User: What surface of the target, a DUF4332 domain-containing protein from Bacteroidota, does this antibody Fv cover?

Target: MTGKTTIQEVLLFPQMKPENVQKKDSAERYTEIGVPTEWVEPLQKLGYDMVDKLKGLNPNKLHQDLCGYNKKNKLGLANPTKEMVEQWCLDPWD

Starting Fv: VH: EVQLVESGGGLVKPGGSLKLSCTASGFTVGSVALSWVRQTPEKRLEWVAFINIDGGRTYYPDTVKGRFTISRDNAENTLYLQMSSLKSEDTAIYYCARLRSVEEGYWGLGTTLTVSS VL: DIQMTQSPSSLSASLGGRVTITCKASQDIRDNLAWYQHKPGKGPRLLIHYTDELQPGIPSRFSGSGSGRDYSFSISNLEPEDVATYYCLQYYSRFSFGAGTKLELK

Predicted structure:
Amino acid sequence: MTGKTTIQEVLLFPQMKPENVQKKDSAERYTEIGVPTEWVEPLQKLGYDMVDKLKGLNPNKLHQDLCGYNKKNKLGLANPTKEMVEQWCLDPWD
Amino acid sequence: EVQLVESGGGLVKPGGSLKLSCTASGFTVGSVALSWVRQTPEKRLEWVAFINIDGGRTYYPDTVKGRFTISRDNAENTLYLQMSSLKSEDTAIYYCARLRSVEEGYWGLGTTLTVSS
Amino acid sequence: DIQMTQSPSSLSASLGGRVTITCKASQDIRDNLAWYQHKPGKGPRLLIHYTDELQPGIPSRFSGSGSGRDYSFSISNLEPEDVATYYCLQYYSRFSFGAGTKLELK
Repeated sequence: MTGKTTIQEVLLFPQMKPENVQKKDSAERYTEIGVPTEWVEPLQKLGYDMVDKLKGLNPNKLHQDLCGYNKKNKLGLANPTKEMVEQWCLDPWD
Repeated sequence: EVQLVESGGGLVKPGGSLKLSCTASGFTVGSVALSWVRQTPEKRLEWVAFINIDGGRTYYPDTVKGRFTISRDNAENTLYLQMSSLKSEDTAIYYCARLRSVEEGYWGLGTTLTVSS
Repeated sequence: DIQMTQSPSSLSASLGGRVTITCKASQDIRDNLAWYQHKPGKGPRLLIHYTDELQPGIPSRFSGSGSGRDYSFSISNLEPEDVATYYCLQYYSRFSFGAGTKLELK
């Protein structure tokens, strides 16, 4: 193929990126900074699939997005407080 | 209405210990992350302790780490700062505070610690 | 630690005027900057967080701007109650305050 064979050599190649499939932190990484277990998947689905992506975010906006996600997806969760979300946006310092 | 009232300040000799209190009203101390911040005689503000909502994590700058301990008592709705091995550089007005995104916007009036021979 | 260099250390301005205070961080703080007002006999009061978001109840004559390492705070239409010392606070990595700016009226 490919001009091909060559492509094949690299092709052997191209299907090789399973690690390019979504990488994400374990739930334990989130619960260590105070994220309730039930909010880990929503955070990851909203694009925060690594804990350090939470660092320095605007917590008012993140709170709005989480509350909206809860309602839109009919999760039935108790919404986090703004204060909880503020804490999640802080860097673990020790 | 949210209030934070600091107390327990005083005059202490170098090497001494003192425990500050901060009584909250209008919210529970366990529901927010809280800090102690001090204002030096030079009018500089310095953060000195932080406790998270669930109380399992505390943080300190290197200048006080190992000497200061932040804690809280949810039954008394009170935040504490236990200070030991005090130095003249610790002389300051100490405030308890929510440091960002605080809905009420004000800290308390502070409580004064003087460390002097 | 992130150092905050706040300028000027003091300033004097007329009622109805406009002032601007700056803070420069020693590294990028990604908009994680607040402005506090501290008046004699009162505790510090948060005015602005996240660079430009006013707290509820803070008049729109207070404003903030900036990005990266460079941030500004302005008060327009100065009123007597604006006499205070103003501090920036970075909260991207730990907490660091600027040295403060004392505002007086002429």

Advisor: The heavy chain lies over a helix carrying Glu83, Gln87 and Leu90 and reaches across to Glu32. The light chain covers the loop from Lys55 to Asn58, and both chains meet Trp93. Antibody residues take the prefix H: or L:, target residues take none, and numbering is sequential along each chain. All structures and effects on binding here are computational predictions, not measurements.

User: H:Arg98 in CDR-H3 forms a salt bridge with Glu83, while H:Thr58 has no stable contact. What's the likely effect of H:Thr58 to Arg with H:Arg98 to Tyr?

Advisor: Likely a large loss in binding. The design has no reliable placement on the target, so contacts cannot show which mutation is responsible.

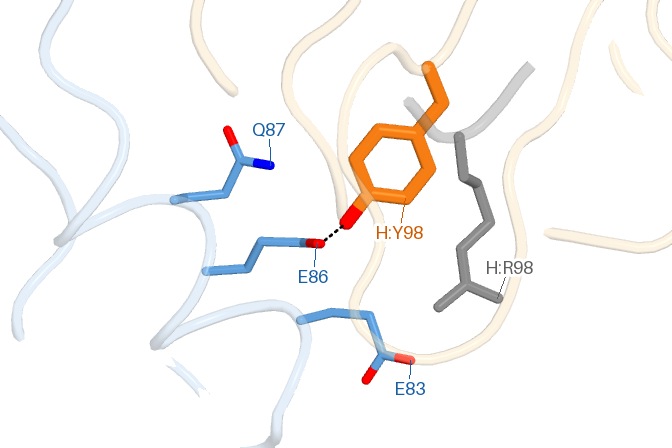
H:Arg98 to Tyr near Glu83, Glu86 and Gln87, with the old side chain gray, the new one orange and target residues blue. The close-ups each come from a single predicted structure, whose polar contacts are dashed; the text counts only contacts that most of the models share.

User: L:Asn32 in CDR-L1 rests against Gly56 and hydrogen-bonds to its backbone. Does L:Asn32 to His strengthen or weaken the complex?

Advisor: It is predicted to weaken it greatly, and no dependable pose emerges. A ring may be too bulky to make the same bond so close to the target's backbone.

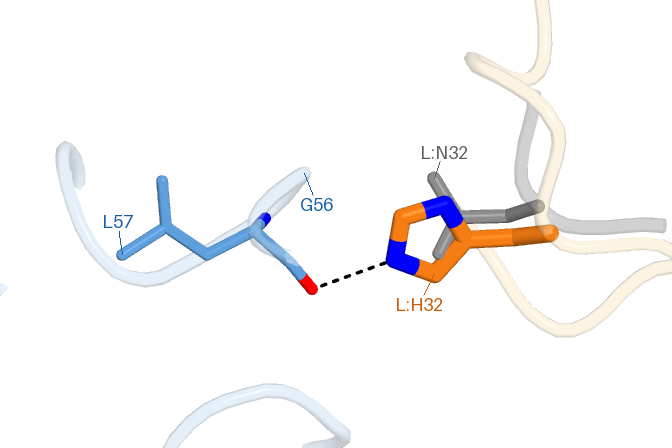
L:Asn32 to His beside Gly56 and Leu57.

User: L:Arg30 grazes Lys55 and Gly56, and L:Tyr92 in CDR-L3 packs against both. How do L:Arg30 to Glu and L:Tyr92 to Gln affect the favourability of binding?

Advisor: It goes down sharply in the prediction, leaving the pose uncertain. Losing the aromatic cover over the loop could explain this, but so could the charge reversal.

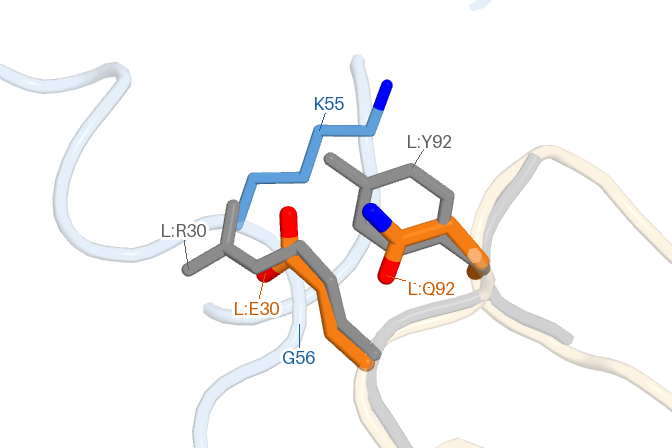
L:Arg30 to Glu and L:Tyr92 to Gln near Lys55 and Gly56, with the variant laid onto the earlier pose.

User: L:Asn32 and L:Tyr92 both touch Gly56. Is L:Asn32 to Asp with L:Tyr92 to Phe harmful or helpful?

Advisor: Very harmful, apparently, with no trustworthy modelled complex. Both mutations roughly preserve shape, so polar chemistry may matter: Asp replaces a hydrogen-bond donor with a charge, and Phe lacks the hydroxyl. Their effects cannot be separated.

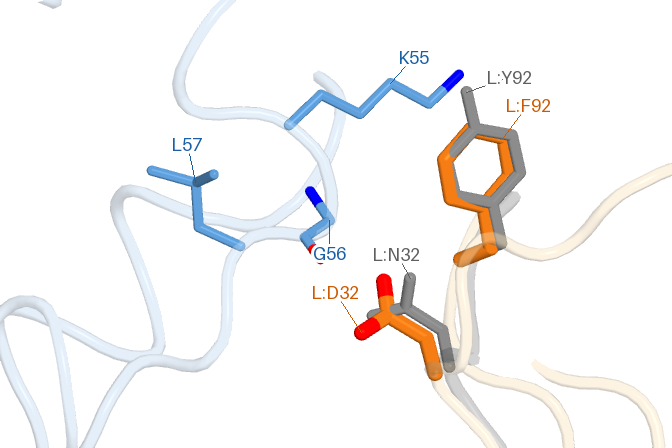
L:Asn32 to Asp and L:Tyr92 to Phe near Lys55, Gly56 and Leu57, overlaid on the earlier pose.

User: H:Arg57 in CDR-H2 hydrogen-bonds to the backbone of Glu32. Would H:Arg57 to Lys be preferred for engaging the target?

Advisor: No; neither is predicted to bind better. Lys keeps the bond, and H:Arg100 gains a salt bridge with Glu86. Either long, positive donor seems to serve. The starting Fv remains the best design so far.

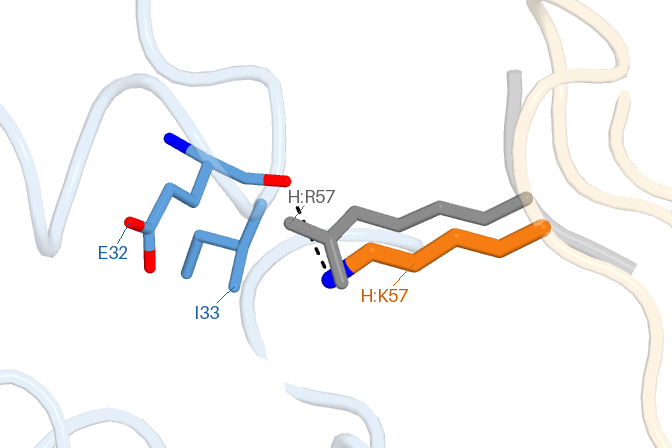
H:Arg57 to Lys beside Glu32 and Ile33.

User: At that same contact with Glu32, what's the likely effect of H:Arg57 to Glu?

Advisor: Likely a large loss, with no convincing pose. A carboxylate cannot donate the backbone hydrogen bond and probably repels Glu32.

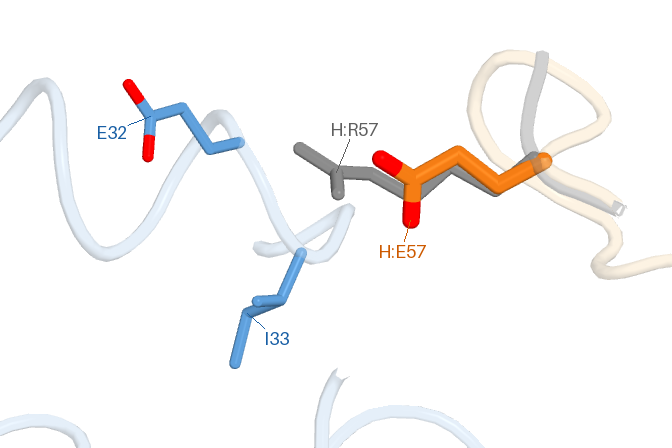
H:Arg57 to Glu near Glu32 and Ile33, overlaid on the earlier pose.

User: H:Arg100 in CDR-H3 lies against Pro59 and Leu90. Does H:Arg100 to Pro strengthen or weaken the complex?

Advisor: It strengthens the modelled complex, making this the best design so far. Pro has no lasting target contact, while L:Phe95 gains packing against Leu90 and H:Tyr59 leaves Pro92. These contacts don't clearly explain the gain; proline may stiffen the loop in a useful shape.

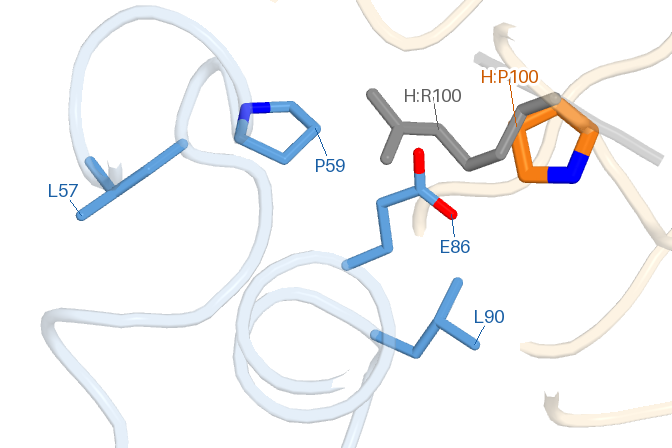
H:Arg100 to Pro with Leu57, Pro59, Glu86 and Leu90.

User: On that background, how does L:Asn32 to Gly, at the hydrogen bond to Gly56, affect the favourability of binding?

Advisor: It is computed to fall steeply, and the placement becomes unreliable. With larger, charged and smaller replacements all appearing in poor designs, the Asn amide probably supplies both the fit and the bond this backbone needs.

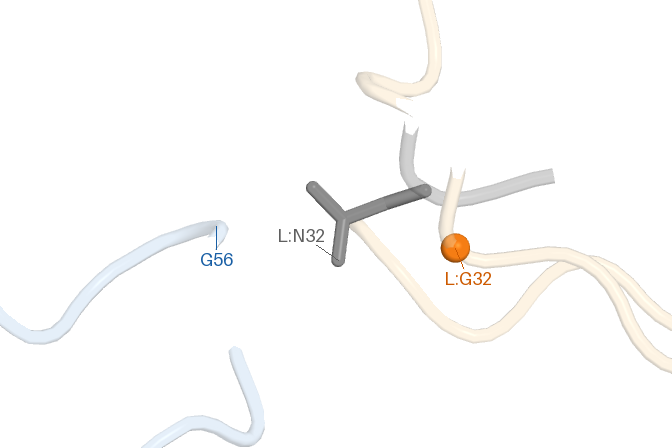
L:Asn32 to Gly beside Gly56.

User: H:Asp54 and H:Gly55 in CDR-H2 make no consistent contact. Is H:Asp54 to Phe with H:Gly55 to Arg harmful or helpful?

Advisor: Helpful, the prediction suggests, and both join the best design so far. H:Phe54 lies along Thr31, Glu32, Ile33 and Gly34, and H:Arg55 brushes Glu32, though L:Arg30 loses a bond to the Lys55 backbone. A more positive loop may suit acidic Glu32, but neither mutation can take the credit alone.

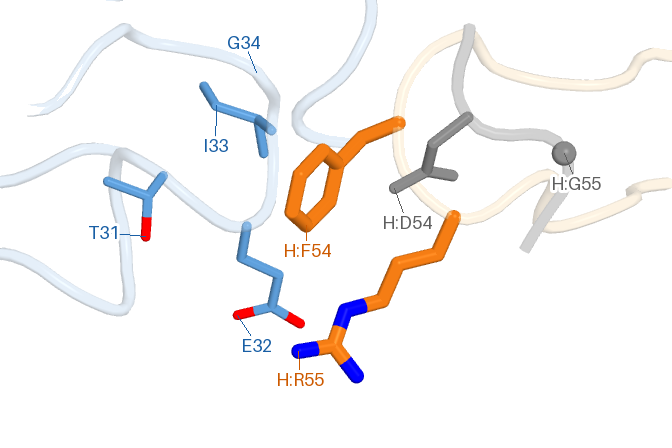
H:Asp54 to Phe and H:Gly55 to Arg along Thr31 to Gly34, with the old binder laid onto the new pose.

User: H:Phe54 now covers that stretch, and L:Glu53 in CDR-L2 hydrogen-bonds to Asn58 and Asn60. Would H:Phe54 to Asn with L:Glu53 to Asp be preferred?

Advisor: No, the best design so far is expected to bind better. H:Asn54 bonds to the backbones of Thr31 and Glu32, while the shorter L:Asp53 reaches only Asn60. H:Arg55 gains a salt bridge with Glu32, and H:Arg98 loses its bridge with Glu83. The missing Asn58 bond may contribute, though the pairing leaves the cause open.

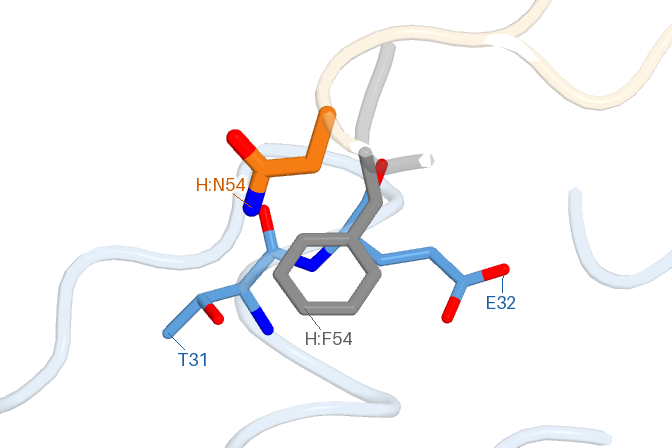
H:Phe54 to Asn near Thr31 and Glu32, with the old binder laid onto the new pose.

User: H:Arg98 still pairs with Glu83 in the best design so far. What's the likely effect of H:Arg98 to Tyr alone?

Advisor: Likely a large loss in binding. Tyr packs against and hydrogen-bonds to Glu86 instead, and the pose shifts. The rigid ring probably cannot fit without displacing the antibody.

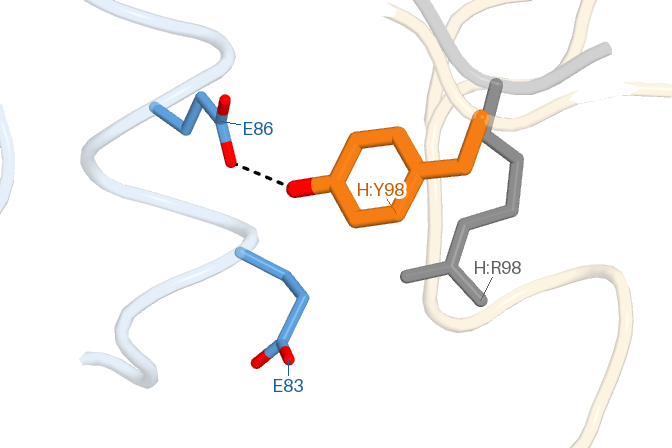
H:Arg98 to Tyr with Glu83 and Glu86.

User: H:Ala33 in CDR-H1 bonds to Gln87 through its own backbone. Does H:Ala33 to His strengthen or weaken the complex?

Advisor: It weakens the predicted complex. His keeps that bond, adds one to the Gln87 backbone and presses against Gln87 and Leu90. However, H:Trp47, L:Arg94 and L:Phe95 all lose Trp93, so the ring may win local contacts at the expense of the wider fit.

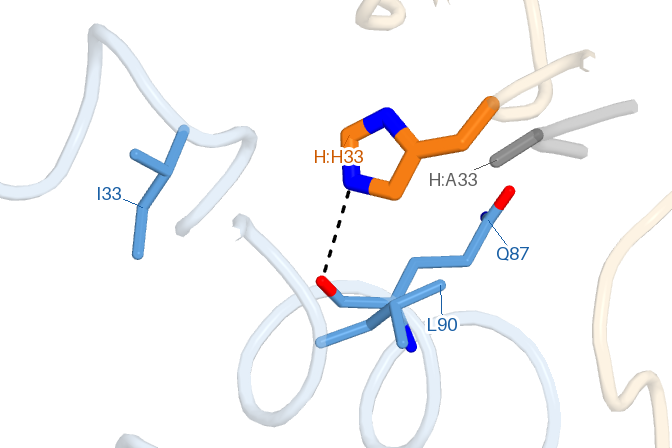
H:Ala33 to His with Ile33, Gln87 and Leu90 of the target.

User: H:Asn52 in CDR-H2 currently hydrogen-bonds to Asp91. How does H:Asn52 to Thr affect the favourability of binding?

Advisor: It goes up in the prediction, and this becomes the best design so far. Thr packs against Gln87, while neighbouring H:Ile53 gains contact with Glu83 and bonds to Gln87 through its backbone. H:Arg57 trades a salt bridge with Glu32 for a bond to that residue's backbone. The compact, branched Thr may seat the loop better on the helix.

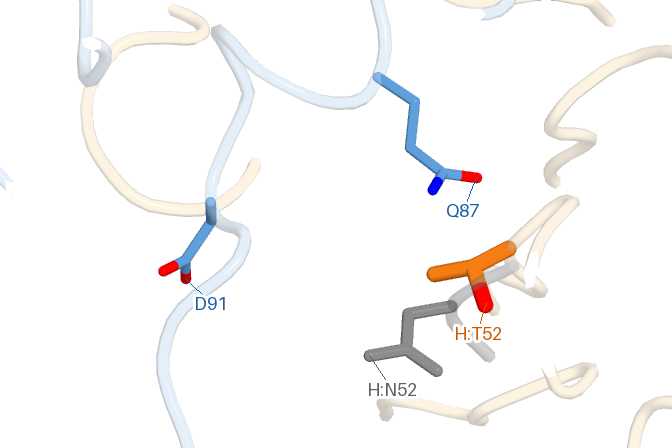
H:Asn52 to Thr with Gln87 and Asp91.

User: H:Ala33 now only skims Gln87. Is H:Ala33 to Asn harmful or helpful?

Advisor: Apparently helpful for predicted binding, so it joins the best design so far. Asn hydrogen-bonds to the Glu83 backbone and rests on Gln87. H:Val32 gains packing against Glu83, and H:Ile53 exchanges packing on Gln87 for Met84. A small amide seems able to reach the helix without crowding it.

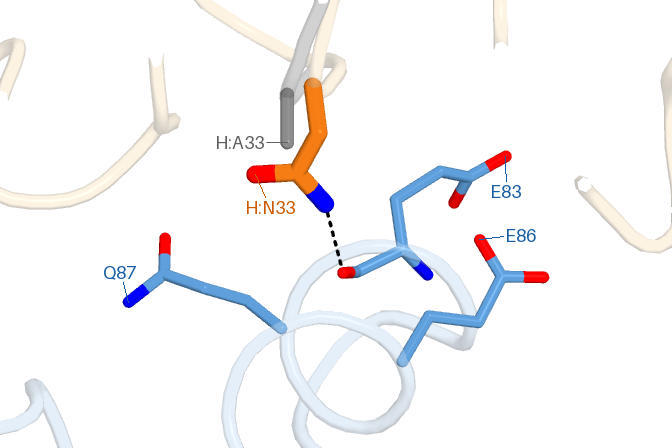
H:Ala33 to Asn with Glu83, Glu86 and Gln87.

User: Given those contacts with Glu83 and Gln87, would H:Asn33 to Phe be preferred?

Advisor: No, the Asn design is predicted to bind better. Phe touches Glu86, Gln87 and Leu90 but gives up the hydrogen bond, and H:Val32, H:Thr52 and H:Ile53 each lose a helix contact. As with His, a ring appears to disturb the surrounding fit, here despite new CDR-H3 contacts.

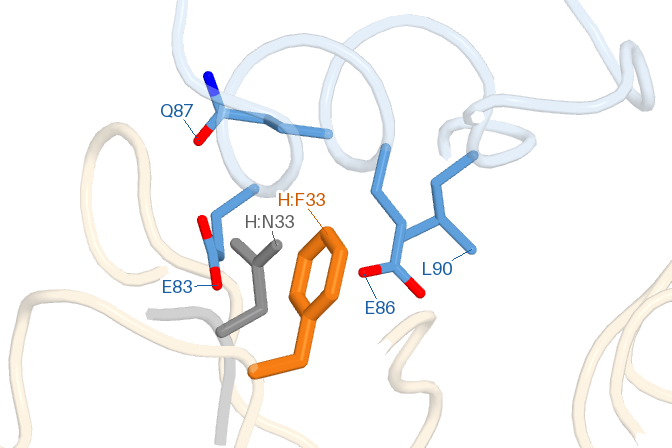
H:Asn33 to Phe with Glu83, Glu86, Gln87 and Leu90.

User: H:Phe54 covers Glu32, Ile33 and Gly34, and its backbone bonds to Gln87. What's the likely effect of H:Phe54 to Ala?

Advisor: Likely no real change, so Phe stays. Ala loses the ring's packing but keeps the backbone bond. Nearby contacts rearrange, with H:Thr52 gaining a bond to Gln87 and H:Arg57 losing its bond to the Glu32 backbone. The ring seems dispensable, so the earlier paired gain may owe more to removing H:Asp54 or adding H:Arg55.

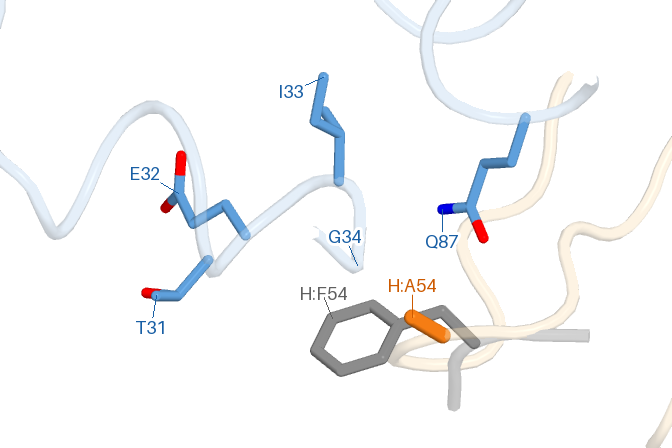
H:Phe54 to Ala with Thr31 to Gly34 and Gln87.

User: Returning to the salt bridge with Glu83, does H:Arg98 to Asn strengthen or weaken the complex?

Advisor: It does neither in the prediction, and Arg stays. Asn hardly reaches Glu83, but H:Ser101 now hydrogen-bonds to that glutamate and H:Val102 meets Pro59. The salt bridge looks replaceable, which supports bulk as the trouble with Tyr.

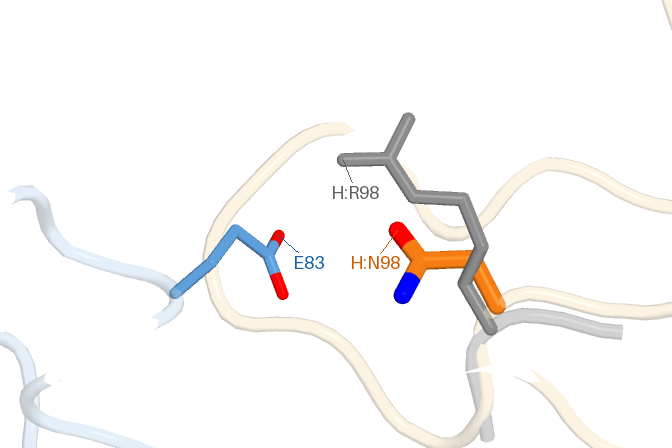
H:Arg98 to Asn beside Glu83.

User: Which design comes out best overall?

Advisor: The one combining H:Ala33 to Asn, H:Asn52 to Thr, H:Asp54 to Phe, H:Gly55 to Arg and H:Arg100 to Pro, with the light chain unchanged. It is predicted to bind far better than the starting Fv, through a confidently modelled interface.

Final Fv: VH: EVQLVESGGGLVKPGGSLKLSCTASGFTVGSVNLSWVRQTPEKRLEWVAFITIFRGRTYYPDTVKGRFTISRDNAENTLYLQMSSLKSEDTAIYYCARLPSVEEGYWGLGTTLTVSS VL: DIQMTQSPSSLSASLGGRVTITCKASQDIRDNLAWYQHKPGKGPRLLIHYTDELQPGIPSRFSGSGSGRDYSFSISNLEPEDVATYYCLQYYSRFSFGAGTKLELK

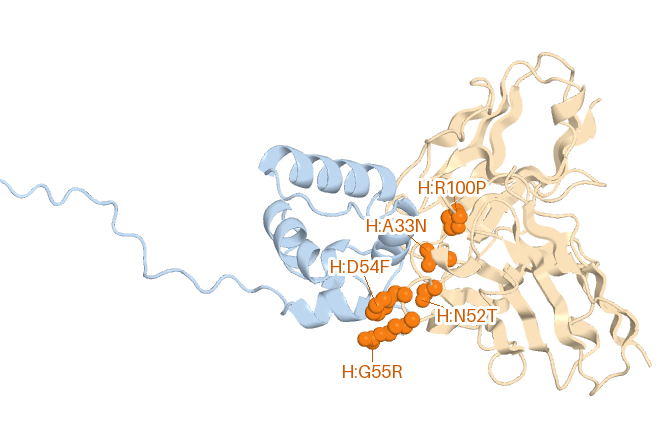
The whole final complex, with the target pale blue, the binder pale orange and the mutated side chains as orange spheres.

User: What does this target want from a binder?

Advisor: At the Lys55 to Asn58 loop, the predictions favour keeping the amide of L:Asn32 against Gly56. L:Arg30, L:Glu53 and L:Tyr92 also look worth keeping, though that evidence comes from paired mutations. Aromatic residues from both chains surround Trp93, and that packing is probably best preserved.

Along the Glu83 to Gln87 helix, they favour compact polar side chains, Asn at H:33 and Thr at H:52, with Pro at H:100 in the nearby loop. Near Glu32, they favour a positive CDR-H2, with Arg or Lys at H:57 and possibly H:Arg55, which forms a salt bridge there in the final design. H:54 accepts Phe or Ala, and H:98 accepts Arg or Asn.

The predictions argue against an acid at H:57, replacing L:Asn32, and rings at H:33 or H:98, where new local contacts seem to cost more in overall fit than they gain.